# Mutating a nanobody against a peptidyl-prolyl isomerase

The starting design is a nanobody modelled against a peptidyl-prolyl cis-trans isomerase.

Target sequence: MAGRVEAGAVVTIAYELRDADGALLDDEGASVAYLHGGHGGLFPKVEAALEGAGVGHELTLTLEPEDAFGDYDATLLRVESRDAFPEVLTEGMRFEGVPGDETQEGDGRIYTVTGIADEQVVVDGNHPLAGERLWFRCRVTDVRPATADEIRHGHAHGEHAPEDEAQDVDDDRR

Starting nanobody: DVQLQASGGGSVQAGGSLRLSCVASQNIFLLYPVGWYRQVPGSQRERVALIFLLTTDYAGSVEGRFTISRDNAKNSIYLQMNNLKPEDSAVYYCRAEGQDNYWGQGTQVTVSS

The predicted pose of the binder on its target:
Amino acid sequence: MAGRVEAGAVVTIAYELRDADGALLDDEGASVAYLHGGHGGLFPKVEAALEGAGVGHELTLTLEPEDAFGDYDATLLRVESRDAFPEVLTEGMRFEGVPGDETQEGDGRIYTVTGIADEQVVVDGNHPLAGERLWFRCRVTDVRPATADEIRHGHAHGEHAPEDEAQDVDDDRR
Amino acid sequence: DVQLQASGGGSVQAGGSLRLSCVASQNIFLLYPVGWYRQVPGSQRERVALIFLLTTDYAGSVEGRFTISRDNAKNSIYLQMNNLKPEDSAVYYCRAEGQDNYWGQGTQVTVSS
């Protein structure tokens, strides 16, 4: 039976992701496989639009922040003392946690320096694409039933090493 | 649940190269930045490299020597480590950034003089 995008299928798409200015955000020809059915392997709006599709189906969507990486959270913008930062400091430098914060048992959030003044540094802990409207295009390149392990784990597994390409090579059987 | 498994460590002489691999049980690389960290016993983890989409970032101590890359089809992130130094000796881990806790087993890198 020809595979269709439905719950319990592993779907492979070739995709193109761009920001609102049209700049490419990932490599051309980028591809991902995900377990269809709301398991979090792909943007929910894209999953919904792919329901029932077959191999070769193409779509283009605009993803608002709520469809993608969320709204910008102004509470993650921090103003910190310059003294907490290294002497050599430039905008765009990134830190795990806020430098000098001894409570750095946080969530592993990355803060990016967005402003430097004589006595203060502005850092931003938002996801790099928070608040961004995105353009997404994709084509379904493969649809297969998930394996029992994939269903149990709730996600698609990656490509495996091809052990069975070795024909007539006895040493390769184990 | 998503698991991240680091591998490819080993012993090498100073100036040598190693390539580490990080395999995720699911491809999260479209959704989350993924980083390589290293840890010497008794110290905090140091982030050495990060990749998200086309963006890469490196700690100053490894810049120009380490290269992070991604292969979506294999659910994998790699760290090519060139011109290794004794101070690069550590257990290396890979991790998805943010609110998730995707940690793999570490892989030991030992660089001898």

Residues are numbered sequentially, not by an antibody scheme. All structures and effects on binding here are a model's predictions, and none has been measured.

The nanobody's CDR1 rests Leu30 on the target's Tyr15 and Phe43, while CDR2 lies along target residues Leu25 to Asp27. From CDR3, Arg95 forms a salt bridge with the target's Glu96, and framework Arg70 forms another with the target's Asp26. Each candidate is compared with the incumbent, the best design so far.

## Glu97→Ala

How is predicted binding affected by Glu97→Ala? Negatively. This CDR3 glutamate lies against the target's Ile110, whereas alanine finds no lasting partner. The nanobody shifts and loses hydrogen bonds to the target's Ser31 and Glu159, suggesting that the longer side chain helps hold it in position.

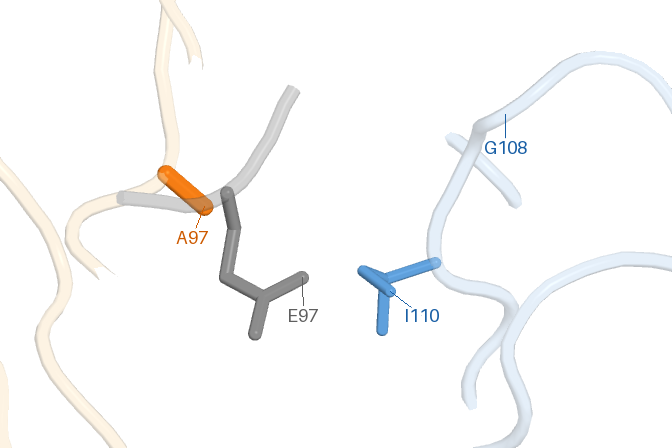
Glu97→Ala near target Gly108 and Ile110, with the old side chain gray, the new one orange and target residues blue. In every panel, a dashed line is a polar contact in that particular model; some don't hold up in repeat predictions, and the text doesn't count them.

## Leu53→Asn

What is Leu53→Asn likely to do to binding? Likely diminish it greatly. In CDR2, leucine nestles against the target's Leu25 and Asp26. With asparagine, the model cannot place the nanobody reliably, so there are no new contacts to interpret. A small polar amide is probably a poor substitute for a hydrophobic side chain here.

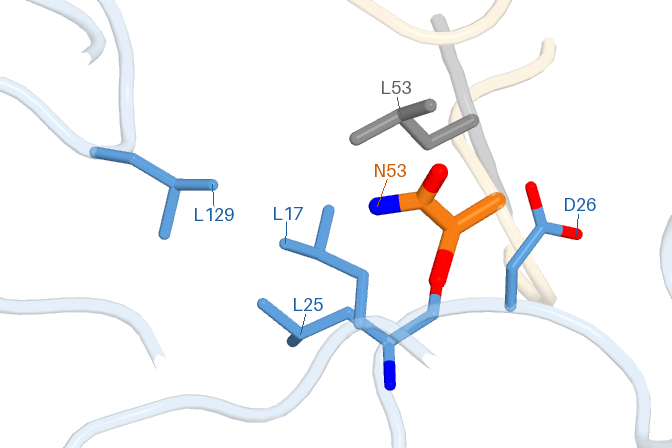
Leu53→Asn with target Leu17, Leu25, Asp26 and Leu129.

## Gly98→Ser

Does the Gly98→Ser candidate bind more tightly or more loosely than the incumbent? Neither; it is predicted to bind about as well. The CDR3 glycine only grazes the target's Gly108, and serine makes no persistent contact, so little seems to be at stake. The incumbent stays.

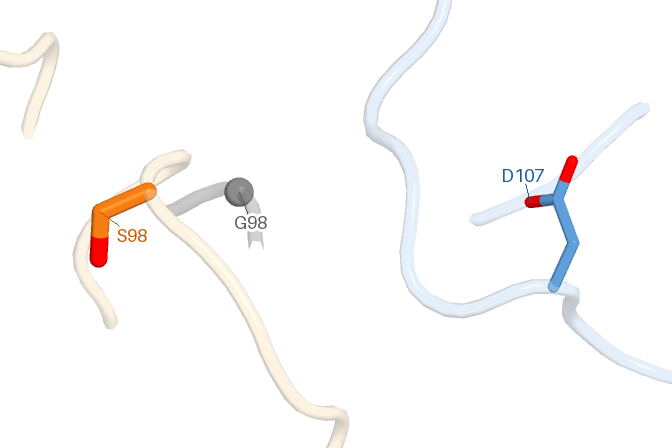
Gly98→Ser beside target Asp107.

## Leu53→Phe and Gly98→Asn

Do Leu53→Phe and Gly98→Asn together compromise binding? Yes, severely, according to the prediction. Phenylalanine keeps leucine's contacts with the target's Leu25 and Asp26 and adds Leu17, while the new asparagine has no stable partner. The binder's Ala73 loses a backbone hydrogen bond, but other contacts appear. These changes do not explain so large a drop, and neither mutation can be blamed individually.

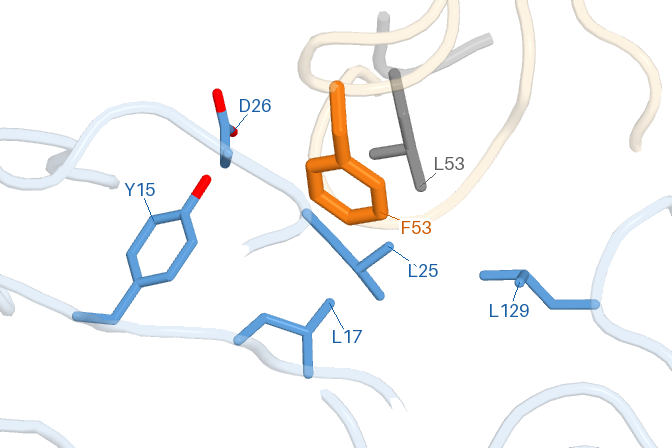
Leu53→Phe among target Tyr15, Leu17, Leu25, Asp26 and Leu129.

## Phe52→Trp

Would Phe52→Trp make a stronger or a weaker candidate? Weaker, the model suggests. The CDR2 phenylalanine touches the target's Phe69, His127, Pro128 and Leu129, and tryptophan retains only Pro128. Its double ring may be too bulky for this spot.

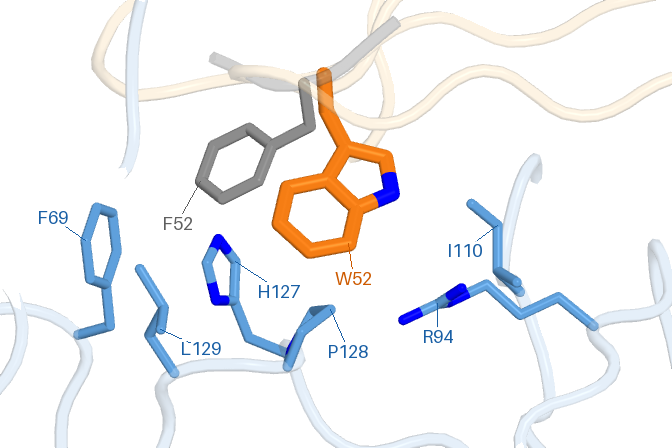
Phe52→Trp with target Phe69, His127, Pro128 and Leu129.

## Pro33→Leu and Arg95→Gln

How do Pro33→Leu and Arg95→Gln affect predicted binding? Positively, and this candidate becomes the incumbent. In CDR1, proline's light touch on the target's His127 gives way to leucine's on Arg94. In CDR3, glutamine gives up arginine's salt bridge to the target's Glu96 and just brushes Ile110.

The benefit may come from the accompanying shift in pose, which brings the binder's Leu31 onto target Leu42, Tyr37 onto target Ile110, and Arg70 into a salt bridge with target Asp27. Credit belongs to the pair, since neither mutation is tried alone.

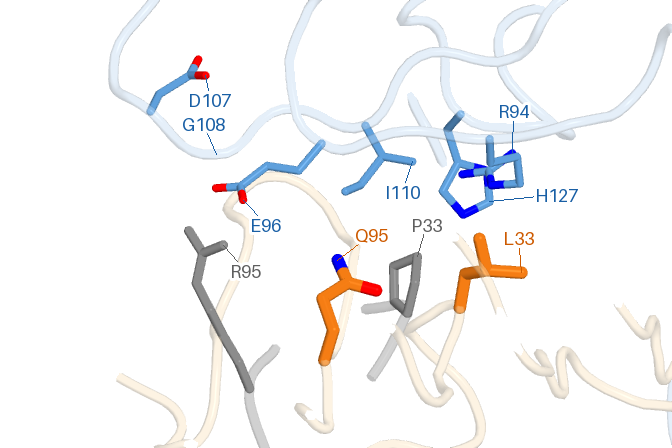
Arg95→Gln and Pro33→Leu with target Arg94, Glu96, Ile110 and His127.

## Asn27→Ser

What is Asn27→Ser likely to do to binding? Likely nothing. The CDR1 asparagine leans on the target's Val32, while the shorter serine only skims Val32 and Ala33. That contact appears to contribute little, and the mutation is not kept.

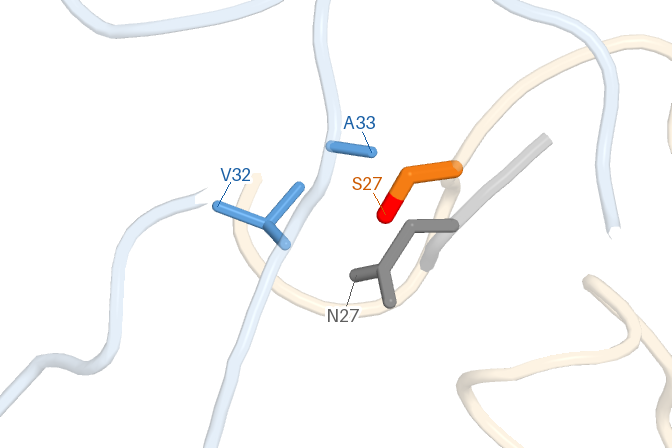
Asn27→Ser next to target Val32 and Ala33.

## Leu30→Asp

Does the Leu30→Asp candidate hold the target more tightly or more loosely? Far more loosely, by prediction. Leucine sits against the target's aromatic Tyr15 and Phe43. Aspartate abandons that packing and puts a negative charge near the target's Asp26, while the neighboring binder residue Leu31 loses target Gly41 and Leu42. Lost hydrophobic contact and charge repulsion probably both contribute.

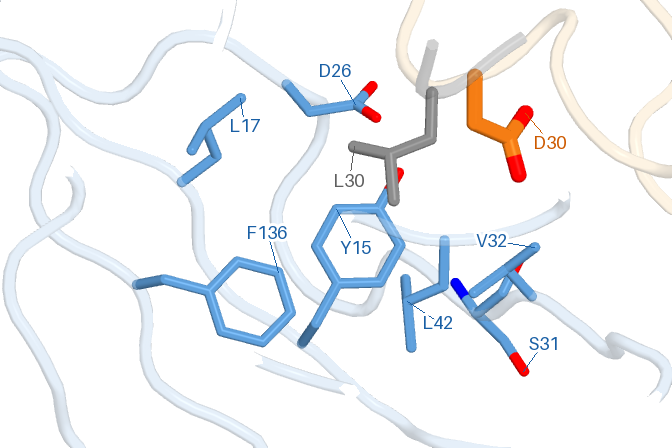
Leu30→Asp among target Tyr15, Asp26, Leu42 and Phe136.

## Leu31→Arg

Does Leu31→Arg compromise binding? No, predicted binding is intact, though no better, so leucine stays. This CDR1 leucine covers the target's Gly41, Leu42 and Phe43. Arginine keeps the latter two and hydrogen-bonds to the backbone of target Gly40. Its long carbon stem can plausibly stand in for leucine while its charged tip finds a polar partner.

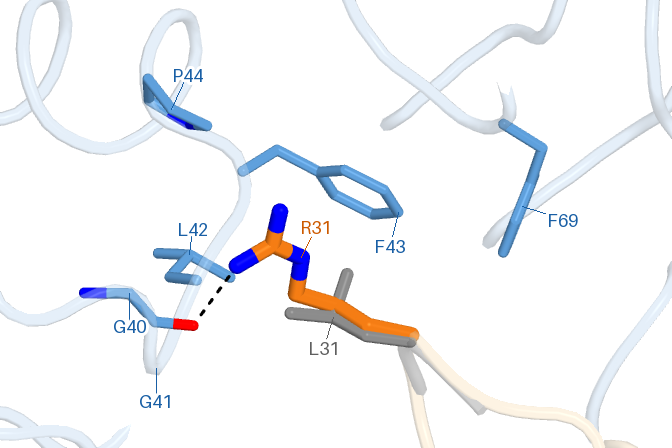
Leu31→Arg with target Gly40, Gly41, Leu42 and Phe43.

## Leu33→Trp and Asn101→Lys

Would Leu33→Trp with Asn101→Lys be a stronger or a weaker candidate? Much weaker, it seems from the model. Tryptophan settles on the target's Pro128, where leucine only grazed Arg94. In CDR3, lysine preserves asparagine's hydrogen bond to the backbone of target Gly108 and adds packing on Ile110. The binder's Arg70 loses its salt bridge to target Asp27, but the Leu31→Arg candidate tolerates that loss, so the contacts leave this result unexplained.

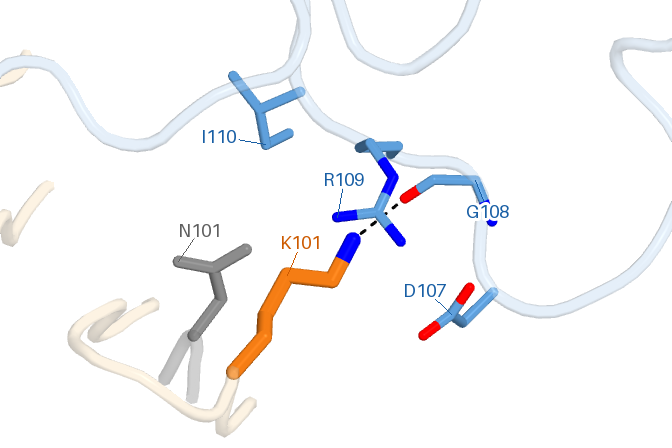
Asn101→Lys near target Gly108, Arg109 and Ile110.

## Leu31→Gly

How is predicted binding affected by Leu31→Gly? It suffers. Glycine has no side chain to cover the target's Gly41, Leu42 and Phe43, and it makes only faint contact with Phe69 and His127. The binder's Glu97 also lets go of target Ile110. Since arginine is tolerated, this position seems to need a side chain long enough to pack, and glycine may also loosen the loop.

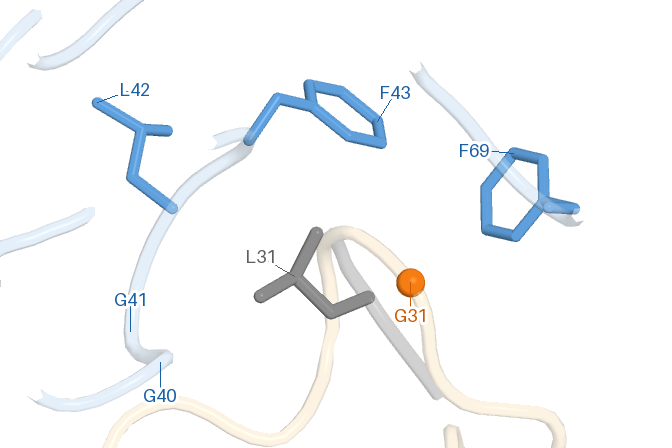
Leu31→Gly with target Gly41, Leu42, Phe43 and Phe69.

## Leu53→Tyr

What is Leu53→Tyr likely to do to binding? Likely enhance it, and this candidate takes over as the incumbent. Tyrosine touches the target's Leu17, Leu25 and Asp26, just as leucine does in the current pose. Elsewhere, the binder's Leu30 gains target Leu42 and its Leu33 gains target Pro128, although Leu50 loses target Arg94.

A broad ring with a polar tip may suit this mixed hydrophobic and acidic patch. The earlier phenylalanine candidate cautions against assuming that any ring will do, though it carries a second mutation and a different background.

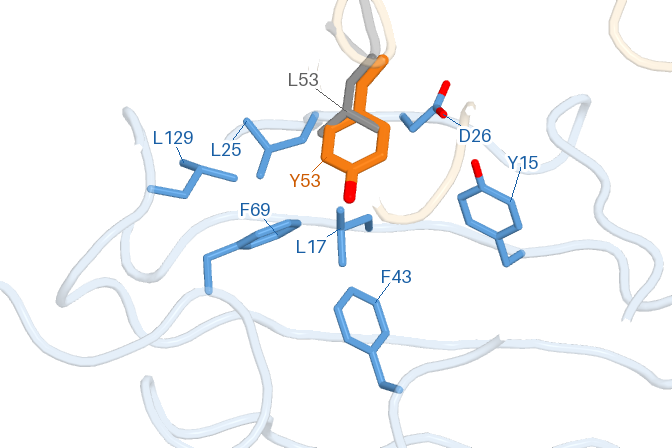
Leu53→Tyr among target Leu17, Leu25, Asp26 and Leu129.

## Phe52→Ile

Does the Phe52→Ile candidate bind more tightly or more loosely than the incumbent? More tightly, the model predicts, so isoleucine is carried forward. Phenylalanine touches the target's Phe69, His127 and Leu129, yet isoleucine has no consistent target contact. The gains lie nearby: the binder's Leu33 reaches target His127, Leu50 regains target Arg94, and Leu30 trades target Leu42 for Phe136. A smaller side chain may let these neighbors settle, which would also fit tryptophan's poor showing.

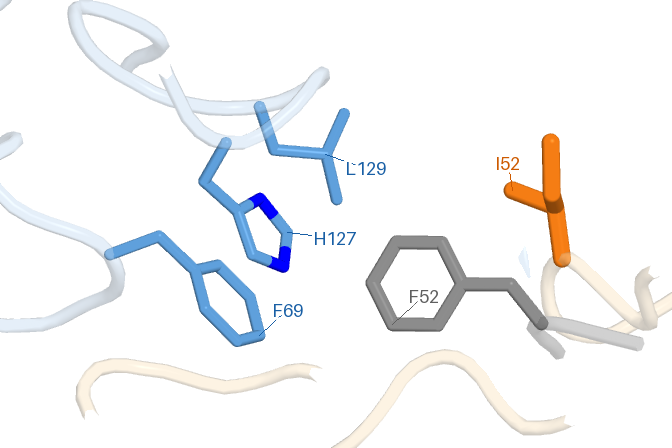
Phe52→Ile with target Phe69, His127 and Leu129.

## Leu33→Met and Tyr53→Asn

Do Leu33→Met and Tyr53→Asn compromise binding? Yes, the predicted loss is large. Methionine leaves the target's His127 and Pro128 for Arg94, and asparagine keeps target Leu25 but loses Leu17 and Asp26. The pose changes, pulling the binder's Leu30 off target Phe136. Asparagine at 53 is the natural suspect, given its earlier result alone, but methionine may share the blame.

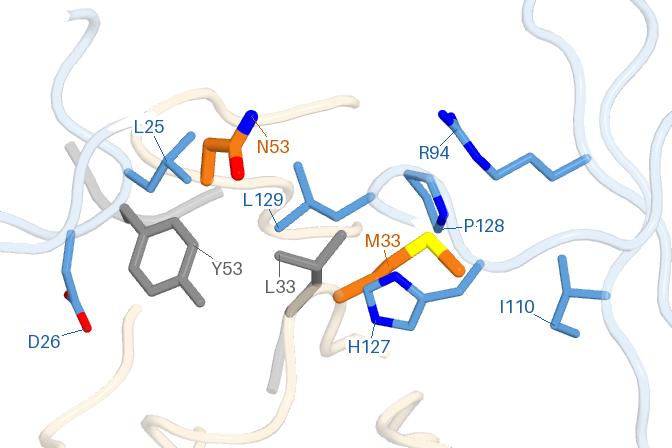
Tyr53→Asn and Leu33→Met with target Leu25, Asp26, Arg94, His127 and Pro128.

## Leu31→Phe and Glu97→Ala

Would Leu31→Phe with Glu97→Ala be a stronger or a weaker candidate? Far weaker, as modelled. Phenylalanine keeps leucine's contacts with the target's Gly41, Leu42 and Phe43. In the incumbent, Glu97 forms a salt bridge with target Arg94, packs against Ile110 and His127, and makes a backbone hydrogen bond to His127. Alanine merely brushes His127.

The binder's framework residues Arg45 to Arg47 also lose contacts along the target strand from Gly92 to Glu96. Removing the glutamate is a plausible cause, since that is unfavorable in the starting design too, but phenylalanine's effect is not isolated.

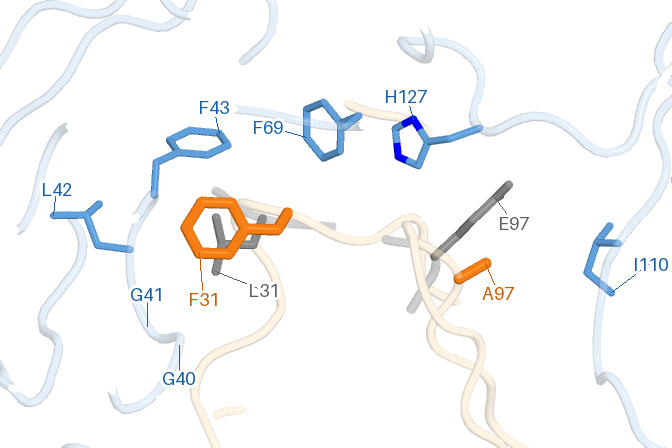
Leu31→Phe and Glu97→Ala with target Leu42, Phe43, Ile110 and His127.

## The resulting design

The best design carries Pro33→Leu, Phe52→Ile, Leu53→Tyr and Arg95→Gln. It is predicted to bind far better than the starting nanobody, with a confidently modelled interface.

Final nanobody: DVQLQASGGGSVQAGGSLRLSCVASQNIFLLYLVGWYRQVPGSQRERVALIIYLTTDYAGSVEGRFTISRDNAKNSIYLQMNNLKPEDSAVYYCQAEGQDNYWGQGTQVTVSS

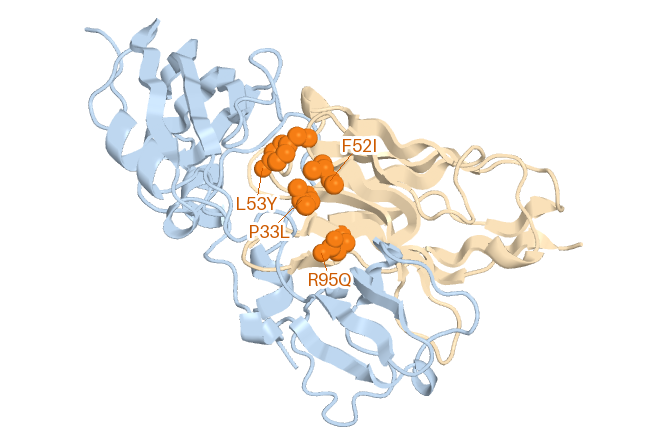
The whole final complex, with the target pale blue, the binder pale orange and side chains that differ from the start as orange spheres.

## What does this target want from a binder?

The predictions favor a hydrophobic side chain at binder position 30, facing the target's Tyr15, Phe43 and Phe136. Position 31 needs enough length to cover target Leu42 and Phe43, which leucine and arginine both supply. At 53, tyrosine does best against target Leu17, Leu25 and Asp26, while at 52 the compact isoleucine beats phenylalanine. Leu33 and Gln95 are favored as a pair.

On the polar side, the models favor keeping Glu97 opposite the target's Arg94. The final pose also uses backbone hydrogen bonds from the binder's Arg45 and Arg47 to target Glu96 and Arg94, and from Leu54 to target Leu25, although these binder positions are never varied. Serine at 27 or 98 makes little predicted difference.

The predictions argue against aspartate at 30, glycine at 31, tryptophan at 52, asparagine at 53 and alanine at 97. They favor judging a mutation by how the whole interface settles, since a side chain can lose its own contacts while the design improves.